The target is a thioesterase II family protein from Lachnospiraceae, possibly a single domain of it, and the binder is a 123-residue nanobody.

Target sequence: MIKIIMFPYAGSMGYAYQKMISYFDKSKFTVHMIDLNGRGEHVDYDSYDTWDELISDVYAQVDEIINQNDDGYVLFGHSMGAKIVYDVYIKIKQKQNKSPMYVIFSGCKVHDTKNEYYKLIQKPQKDFEEEYINLGGIPEEVLADIDFKNYVFEIIKEDLRLLSQYKPKSKKITENVIILNGTNDDRSSISDWKHLCSKIFYRIYPGNHFFIFQHPDKVVNDICNIIEN

Starting nanobody: QVQLVESGGGLVQAGGSLRLSCAASESISNFFNVGWFRQAPGPEREFVATILIGFKFGYYRNSVKGRFTISRDNAKNTVYLQMNNMKPEDTAVYYCAAGNSLGGRNSDDYDYWGQGTQVTVSS

Folding the sequences together gives this model.
């Protein structure tokens, strides 16, 4: 069995990837969703003060998962989740843990670019919300209820505040890397990724920042085909 | 097979308090939403309150906001409805429901239902 460890994007929790999770063959893959404090299995835990605190907590969850048995594992993150994956990968190498089979960066720019998310959360609330909704990742149930929308956007703001502390890094990745992007999303060139990654598989899909929810079957099928051969 | 068992119903005087429990036969973390509906003499079950399990967030019927509080205890696989300052119009059979929706106000948002527990508020 191969472990697929999934890392949340801003304002999400485990169910956020449910459209993708159902397409993994359960006879071959075991999906593990990482929960940040304030959501999911960690709903009762206090929020993080810093990005480094977030990474330390997430690494502890990953360390527990990868030490359950000798099964191989894959790291997957979309958007903010891809930045979490990169920093967790760095910790895995520092701690000399077993290496992942694949590292998957979905919907993100290369990790040595500056993150300016603090500018987005400094905008007037209405402008921030409109811009974020247009990315395409917020479920309609959230948008349909003003109290739920306000609650979720406070989580998004807190997650983006933490992400604004992310520092660009140039640590090379020697393991296999899968890069997933949408055609209508701001993305790094393949040559930019080559400065960081030795072995790259890349797939591009028609769609916006949340192409993973527009083509979940094709995205998962491509991931599985790469991992299995 | 998912089973939901309500308890804590009974008779209470107007202005009093009552706490309903909904015990699930499996982990409540397996659901996205758990909620309470009620049925008085009349045509339909009426939404009361819902909690979204992976969030600290719930929906409330307007007439119960500020009086009723929905909560959960994951260790006991139980969802609670604390009903304070009860009124005669709160008299109904209360049903627990669970499902896989981020919604919660409509009965169609739920897949599993309990048998119900009677709550009677005397004047």
């Amino acid at each position: 069995m191969i472990k697929i460890i999934m890392f949340p994007y801003a304002g999400s929790m485990g169910y956020a990837y449910q459209k993708m999770i159902s397409y993994f063959d359960k006879s071959k893959f075991t999906v593990h969703m990482i929960d940040l404090n304030g959501r999911g299995e960690h709903v009762d835990y206090d929020s993080y003060d810093t990005w480094d605190e977030l990474i330390s907590d997430v690494y502890a969850q990953v360390d527990e998962i990868i030490n359950q048995n000798d099964d191989g594992y894959v790291l997957f993150g979309h958007s903010m989740g891809a930045k979490i994956v990169y920093d967790v990968y760095i910790k895995i190498k520092q701690k000399q843990n077993k290496s992942p089979m694949y590292v998957i960066f979905s919907g993100c720019k290369v990790h040595d670019t500056k993150n300016e998310y603090y500018k987005l959360i400094q905008k007037p609330q209405k402008d921030f919300e409109e811009e974020y909704i247009n990315l395409g990742g917020i479920p309609e149930e959230v948008l349909a209820d003003i109290d739920f929308k306000n609650y979720v956007f406070e989580i998004i703001k807190e997650d983006l505040r933490l992400l604004s502390q992310y520092k660009p890094k140039s640590k090379k990745i020697t393991e296999n890397v899968i890069i997933l992007n949408g055609t209508n999303d701001d993305r790094s060139s393949i040559s930019d990724w080559k400065h960081l990654c030795s072995k790259i598989f890349y797939r591009i899909y028609p769609g916006n920042h949340f192409f993973i929810f527009q083509h979940p079957d094709k995205v998962v099928n491509d991931i599985c085909n790469i991992i299995e051969n | 097979q998912v089973q939901l068992v309500e308890s804590g119903g009974g008779l209470v005087q107007a202005g009093g308090s009552l706490r309903l429990s909904c015990a699930a036969s499996e982990s409540i973390s397996n659901f996205f939403n758990v909620g309470w509906f009620r049925q008085a003499p009349g045509p339909e079950r009426e939404f009361v309150a819902t909690i979204l399990i992976g969030f600290k967030f719930g929906y409330y019927r307007n007439s119960v906001k500020g009086r009723f509080t929905i909560s959960r205890d994951n260790a006991k696989n139980t969802v609670y409805l604390q009903m304070n300052n009860m009124k005669p119009e709160d008299t109904a059979v209360y049903y627990c429901a669970a499902g896989n929706s981020l919604g919660g106000r409509n009965s169609d948002d739920y897949d599993y239902w309990g048998q119900g527990t009677q709550v009677t508020v005397s004047s």

The site combines helical target residues, including Q18, E141, D147, F148 and Y151, with loops carrying M13 to Y15, G38 to E41, V43, D44, P139 and D145. Numbering is sequential along each chain and follows no antibody scheme. All structures and binding outcomes are computed, not measured. Mutations are always in the binder, and each candidate is built on and compared with the incumbent, the best design so far.

## Candidate 1

Per the model, S29->K/F57->M/L102->R moves binding sharply downward. In the starting design, binder F57 rests against target D147, F148 and Y151, L102 against target Y15 and P139, and S29 grazes target E141's distant fellow acid, E41. The variant has no reliable pose. Removing a ring and placing a charge against largely nonpolar groups are plausible causes.

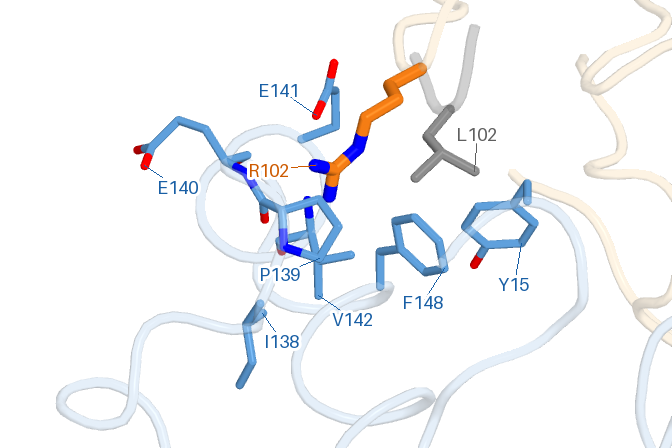
L102->R is overlaid on the earlier pose near target Y15, P139 and E141, with the old side chain gray, the new one orange and target residues blue. Only one of the repeated predictions is pictured each time, with dashes for its possible hydrogen bonds; the description keeps to bonds found in a majority of the models.

## Candidate 2

The F32->V/Y59->T/L102->G variant is predicted to bind far worse. Binder F32 ordinarily covers target Y15 and Q18, and Y59 lies against target D145 and F148. All three replacements are smaller, which probably removes too much packing surface, although the pose is too uncertain to assign new contacts.

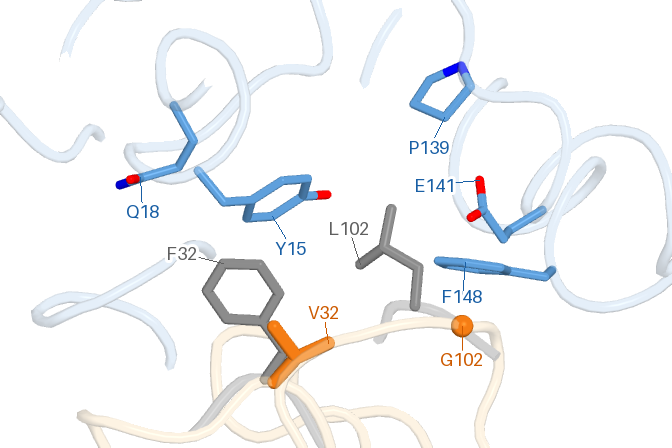
L102->G and F32->V are overlaid on the earlier pose beside target Y15, Q18 and P139.

## Candidate 3

On this prediction, I53->Y/F55->Y/G103->L makes binding much weaker. Binder I53 only brushes target V43, whereas Y53 reaches G40 and hydrogen-bonds to E41. L103 also fits more closely against target E141. However, Y55 gives up target Y15, R39 and I155 while gaining F148, and the salt bridge from binder R72 to target D44 disappears. These losses may outweigh the new bonds.

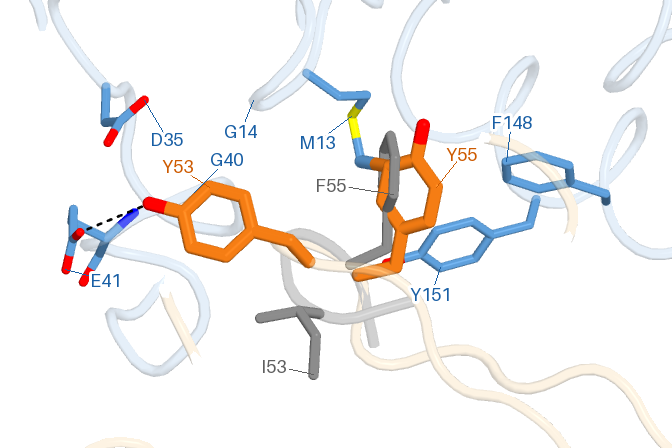
F55->Y and I53->Y are shown with target M13, G40, E41, F148 and Y151.

## Candidate 4

Modelled binding falls steeply with F32->L/K56->R/F57->M. Binder L32 loses target Q18 and scarcely reaches Y15. R56 adds hydrogen bonds to the target backbone at V43 and Y45 but no longer lies against D44. M57 keeps the partners of F57, though a flexible chain may fit them less well than a flat ring.

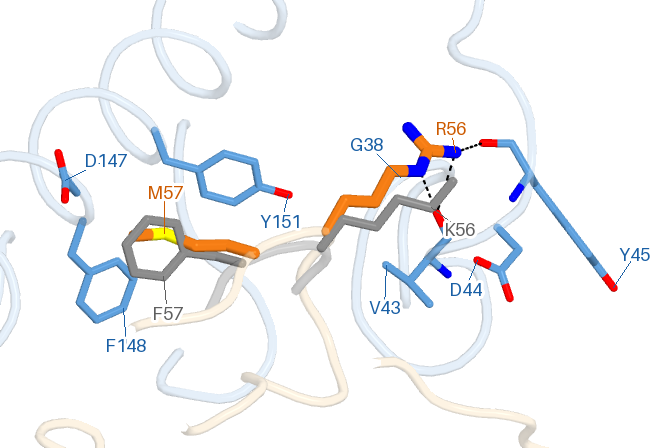
K56->R and F57->M are shown with target V43, Y45, F148 and Y151.

## Candidate 5

The L52->F/R105->K/N106->K variant is expected to bind better and becomes the incumbent. In CDR2, F52 retains the contact with target F148, now ring against ring. In CDR3, K105 preserves the salt bridge to target D145, and position 106 still makes no stable contact. Binder L102 gains target F148, while F55 loses R39 and I155. Better packing around F148 is a reasonable explanation, but no mutation is isolated.

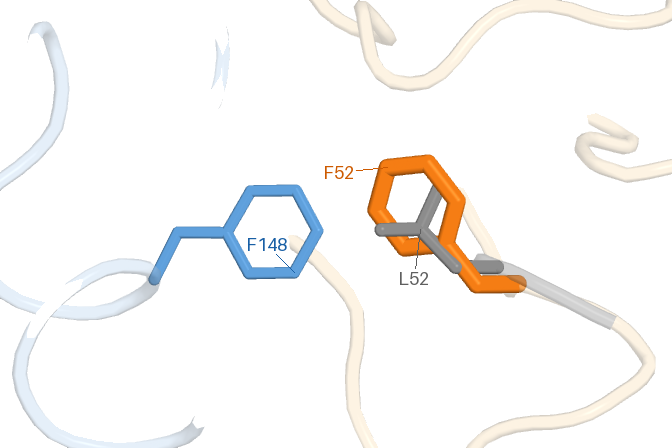
L52->F is shown beside target F148.

## Candidate 6

On this prediction, G54->L/Y59->W/L102->T weakens binding greatly. Binder L54 keeps the backbone hydrogen bond to target G40 and adds packing there. W59 adds a hydrogen bond to target D145 and reaches F148. T102 hydrogen-bonds to target E141 but loses F148. The added polar bonds may not repay the loss of leucine's nonpolar surface, and replacing glycine may strain the loop.

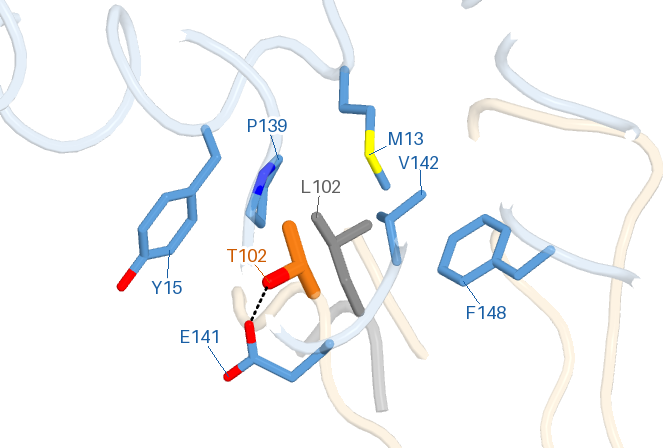
L102->T is shown with target Y15, P139, E141 and F148.

## Candidate 7

Per the model, binding after F57->K/Y59->H/L102->P drops far below the incumbent's. Binder K57 holds only target Y151, and H59 leaves D145 for the former partners of F57, hydrogen-bonding to D147. P102 loses target Y15 and F148. The nanobody shifts and forms new contacts, including binder S29 with target E41, but these apparently cannot replace the original hydrophobic fit.

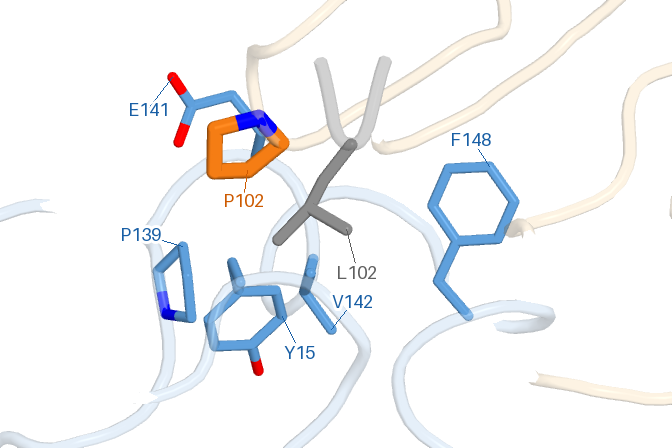
L102->P is shown with target Y15, P139, E141 and F148.

## Candidate 8

The F32->L/G54->N/G103->Q variant is predicted to bind worse. Binder N54 keeps the backbone bond to target G40 and leans against that residue, while Q103 makes fuller contact with target E141. L32 again leaves target Q18 and only skims Y15. This is the clearest loss and suggests that leucine lacks the ring's reach.

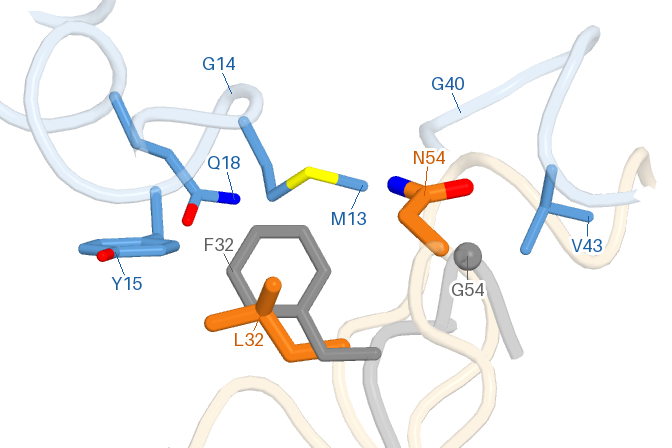
G54->N and F32->L are shown with target Y15, Q18 and G40.

## Candidate 9

On this prediction, F32->L/F57->I/L102->V makes binding much weaker. Binder L32 retains target Y15 without Q18, I57 loses target D147, and V102 keeps only target E141, surrendering Y15, P139 and F148. Every replacement is hydrophobic, so side-chain size and shape appear to matter as well.

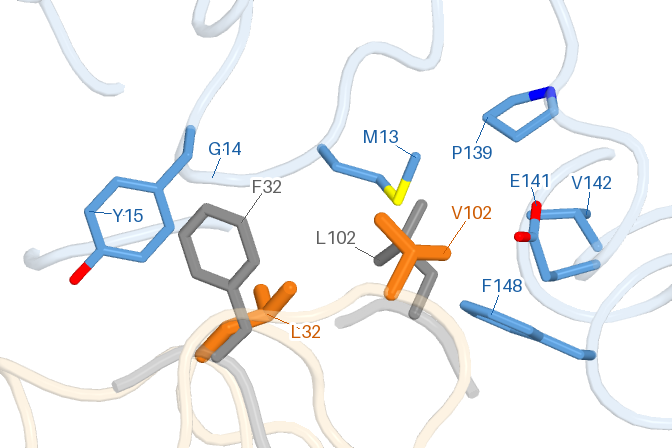
L102->V and F32->L are shown with target Y15, P139, E141 and F148.

## Candidate 10

Modelled binding moves sharply downward with F32->Y/Y59->A/G103->P. Binder Y32 keeps target Y15 but loses Q18, and A59 no longer reaches D145. P103 settles against target E141 while neighbouring L102 loses Y15, P139 and F148, possibly because proline reshapes CDR3. Binder F55 regains target R39 and I155, and K65 forms a salt bridge with target D147, evidently without compensating.

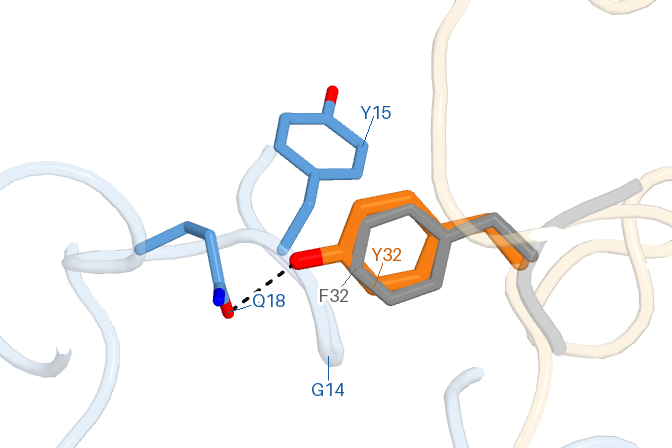
F32->Y is shown with target G14, Y15 and Q18.

## Candidate 11

The F32->S/K56->F/F57->V variant is computed to bind far worse. It removes the rings facing target Y15 and F148 and replaces the lysine beside target V43 with a rigid aromatic group. No dependable pose emerges, so lost packing is a likely but unconfirmed cause.

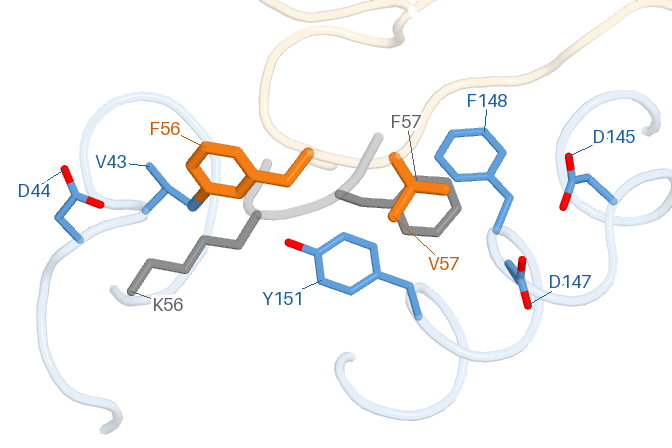
K56->F and F57->V are overlaid on the earlier pose near target V43, F148 and Y151.

## Candidate 12

On this prediction, N33->L/F55->L/N100->Q strengthens binding, and the variant becomes the incumbent. Binder L55 keeps target M13, F148 and Y151 but loses Y15, and L102 loses target F148. Positions 33 and 100 have no lasting target contact before or after. The contacts do not explain the gain, although they show that position 55 can do without a ring.

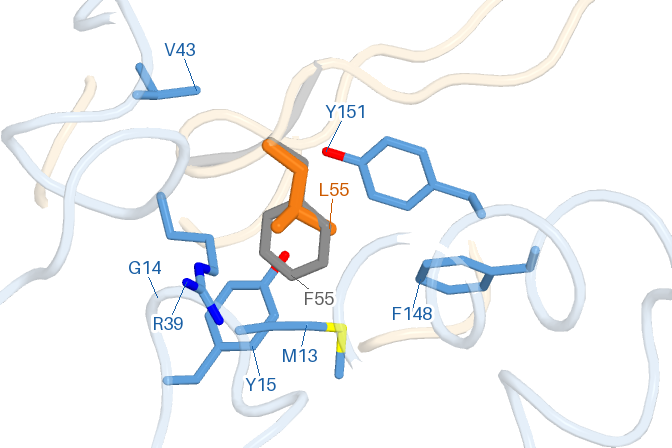
F55->L is shown with target M13, Y15, F148 and Y151.

## Candidate 13

Per the model, F52->Y/K56->S/L102->E lowers binding steeply. Binder Y52 still meets target F148, and S56 keeps the backbone bond to Y151 but loses V43. E102 abandons leucine's packing against target M13, Y15 and P139 and places a negative charge close to target E141. Repulsion and lost nonpolar contact probably both contribute.

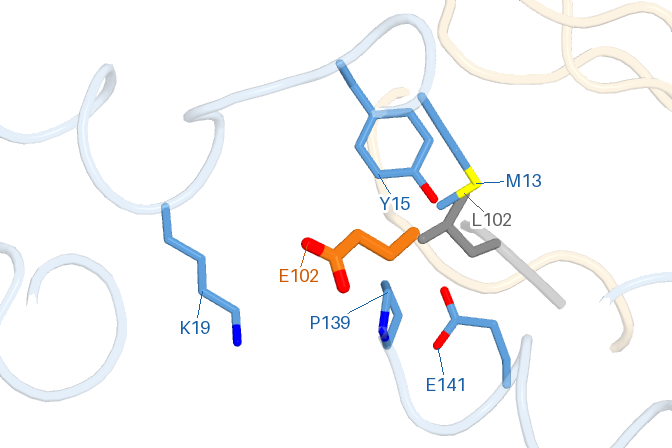
L102->E is shown with target M13, Y15, P139 and E141.

## Candidate 14

The V34->I/L55->M/G58->T variant is predicted to bind better and becomes the incumbent. Binder M55 recovers target Y15 while keeping M13, F148 and Y151, and F32 gains target G14. Methionine's longer, flexible chain may suit this hydrophobic cluster. Positions 34 and 58 remain without stable target contacts but could help by shaping the loops.

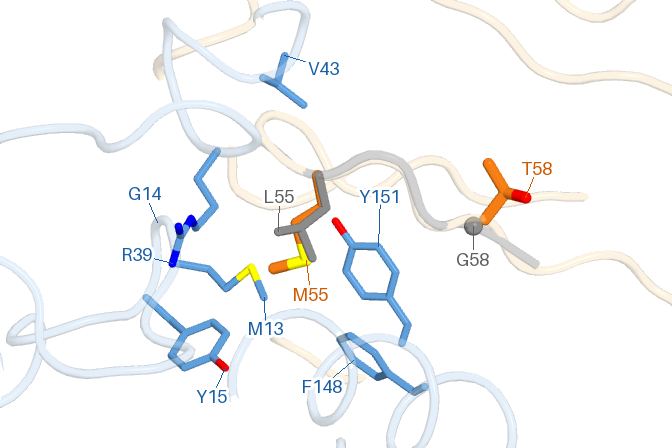
L55->M and G58->T are shown with target M13, Y15, F148 and Y151.

## Candidate 15

On this prediction, M55->L/K56->R/G103->L makes binding weaker. Returning to leucine at binder position 55 loses target Y15, and F32 loses target G14. R56 again bonds to the target backbone at V43 and Y45, and L103 rests against E141. The result is consistent with a preference for M55, though the accompanying mutations may share the cost.

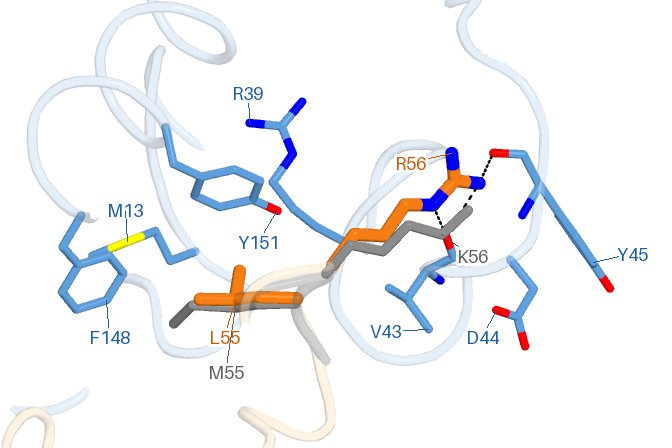
M55->L and K56->R are shown with target M13, V43, Y45 and Y151.

## The resulting design

Candidate 14 is the best design overall, with a confidently modelled interface and far better predicted binding than the start. It carries N33->L/V34->I/L52->F/F55->M/G58->T/N100->Q/R105->K/N106->K.

Final nanobody: QVQLVESGGGLVQAGGSLRLSCAASESISNFFLIGWFRQAPGPEREFVATIFIGMKFTYYRNSVKGRFTISRDNAKNTVYLQMNNMKPEDTAVYYCAAGQSLGGKKSDDYDYWGQGTQVTVSS

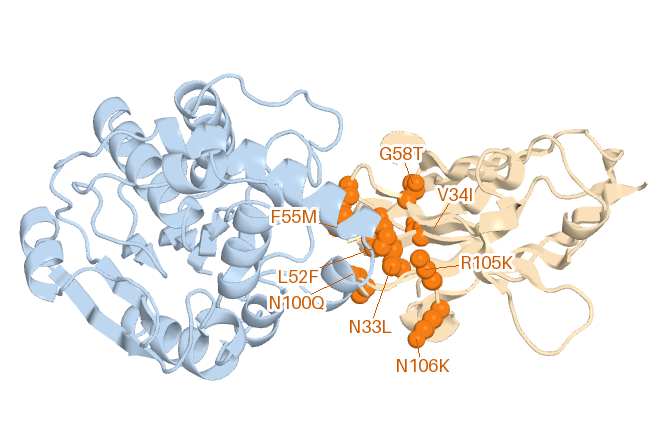
The final complex shows the target in pale blue, the binder in pale orange and side chains changed from the start as orange spheres.

## What the target wants

The predictions favor broad hydrophobic coverage of target M13, Y15, F148 and Y151. In the binder, this means phenylalanine at 32 against target G14, Y15 and Q18, phenylalanines at 52 and 57 against F148, a flexible methionine at 55 spanning the cluster, and leucine at 102 against Y15, P139 and E141.

Around this core, they favor binder G54 and K56 for backbone bonds to target G40 and Y151, with the lysine side chain lying against V43. Binder Y59 covers target D145, and the positive charges of R72 and K105 pair with target D44 and D145.

The predictions disfavor shrinking F32, F57 or L102, placing an acid beside target E141, and trading packing for extra hydrogen bonds. Every candidate that replaces binder F32, G54, K56, F57, Y59, L102 or G103 fares worse in the model. Because mutations always arrive in groups, these preferences are inferred from recurring patterns and are not established for any single position.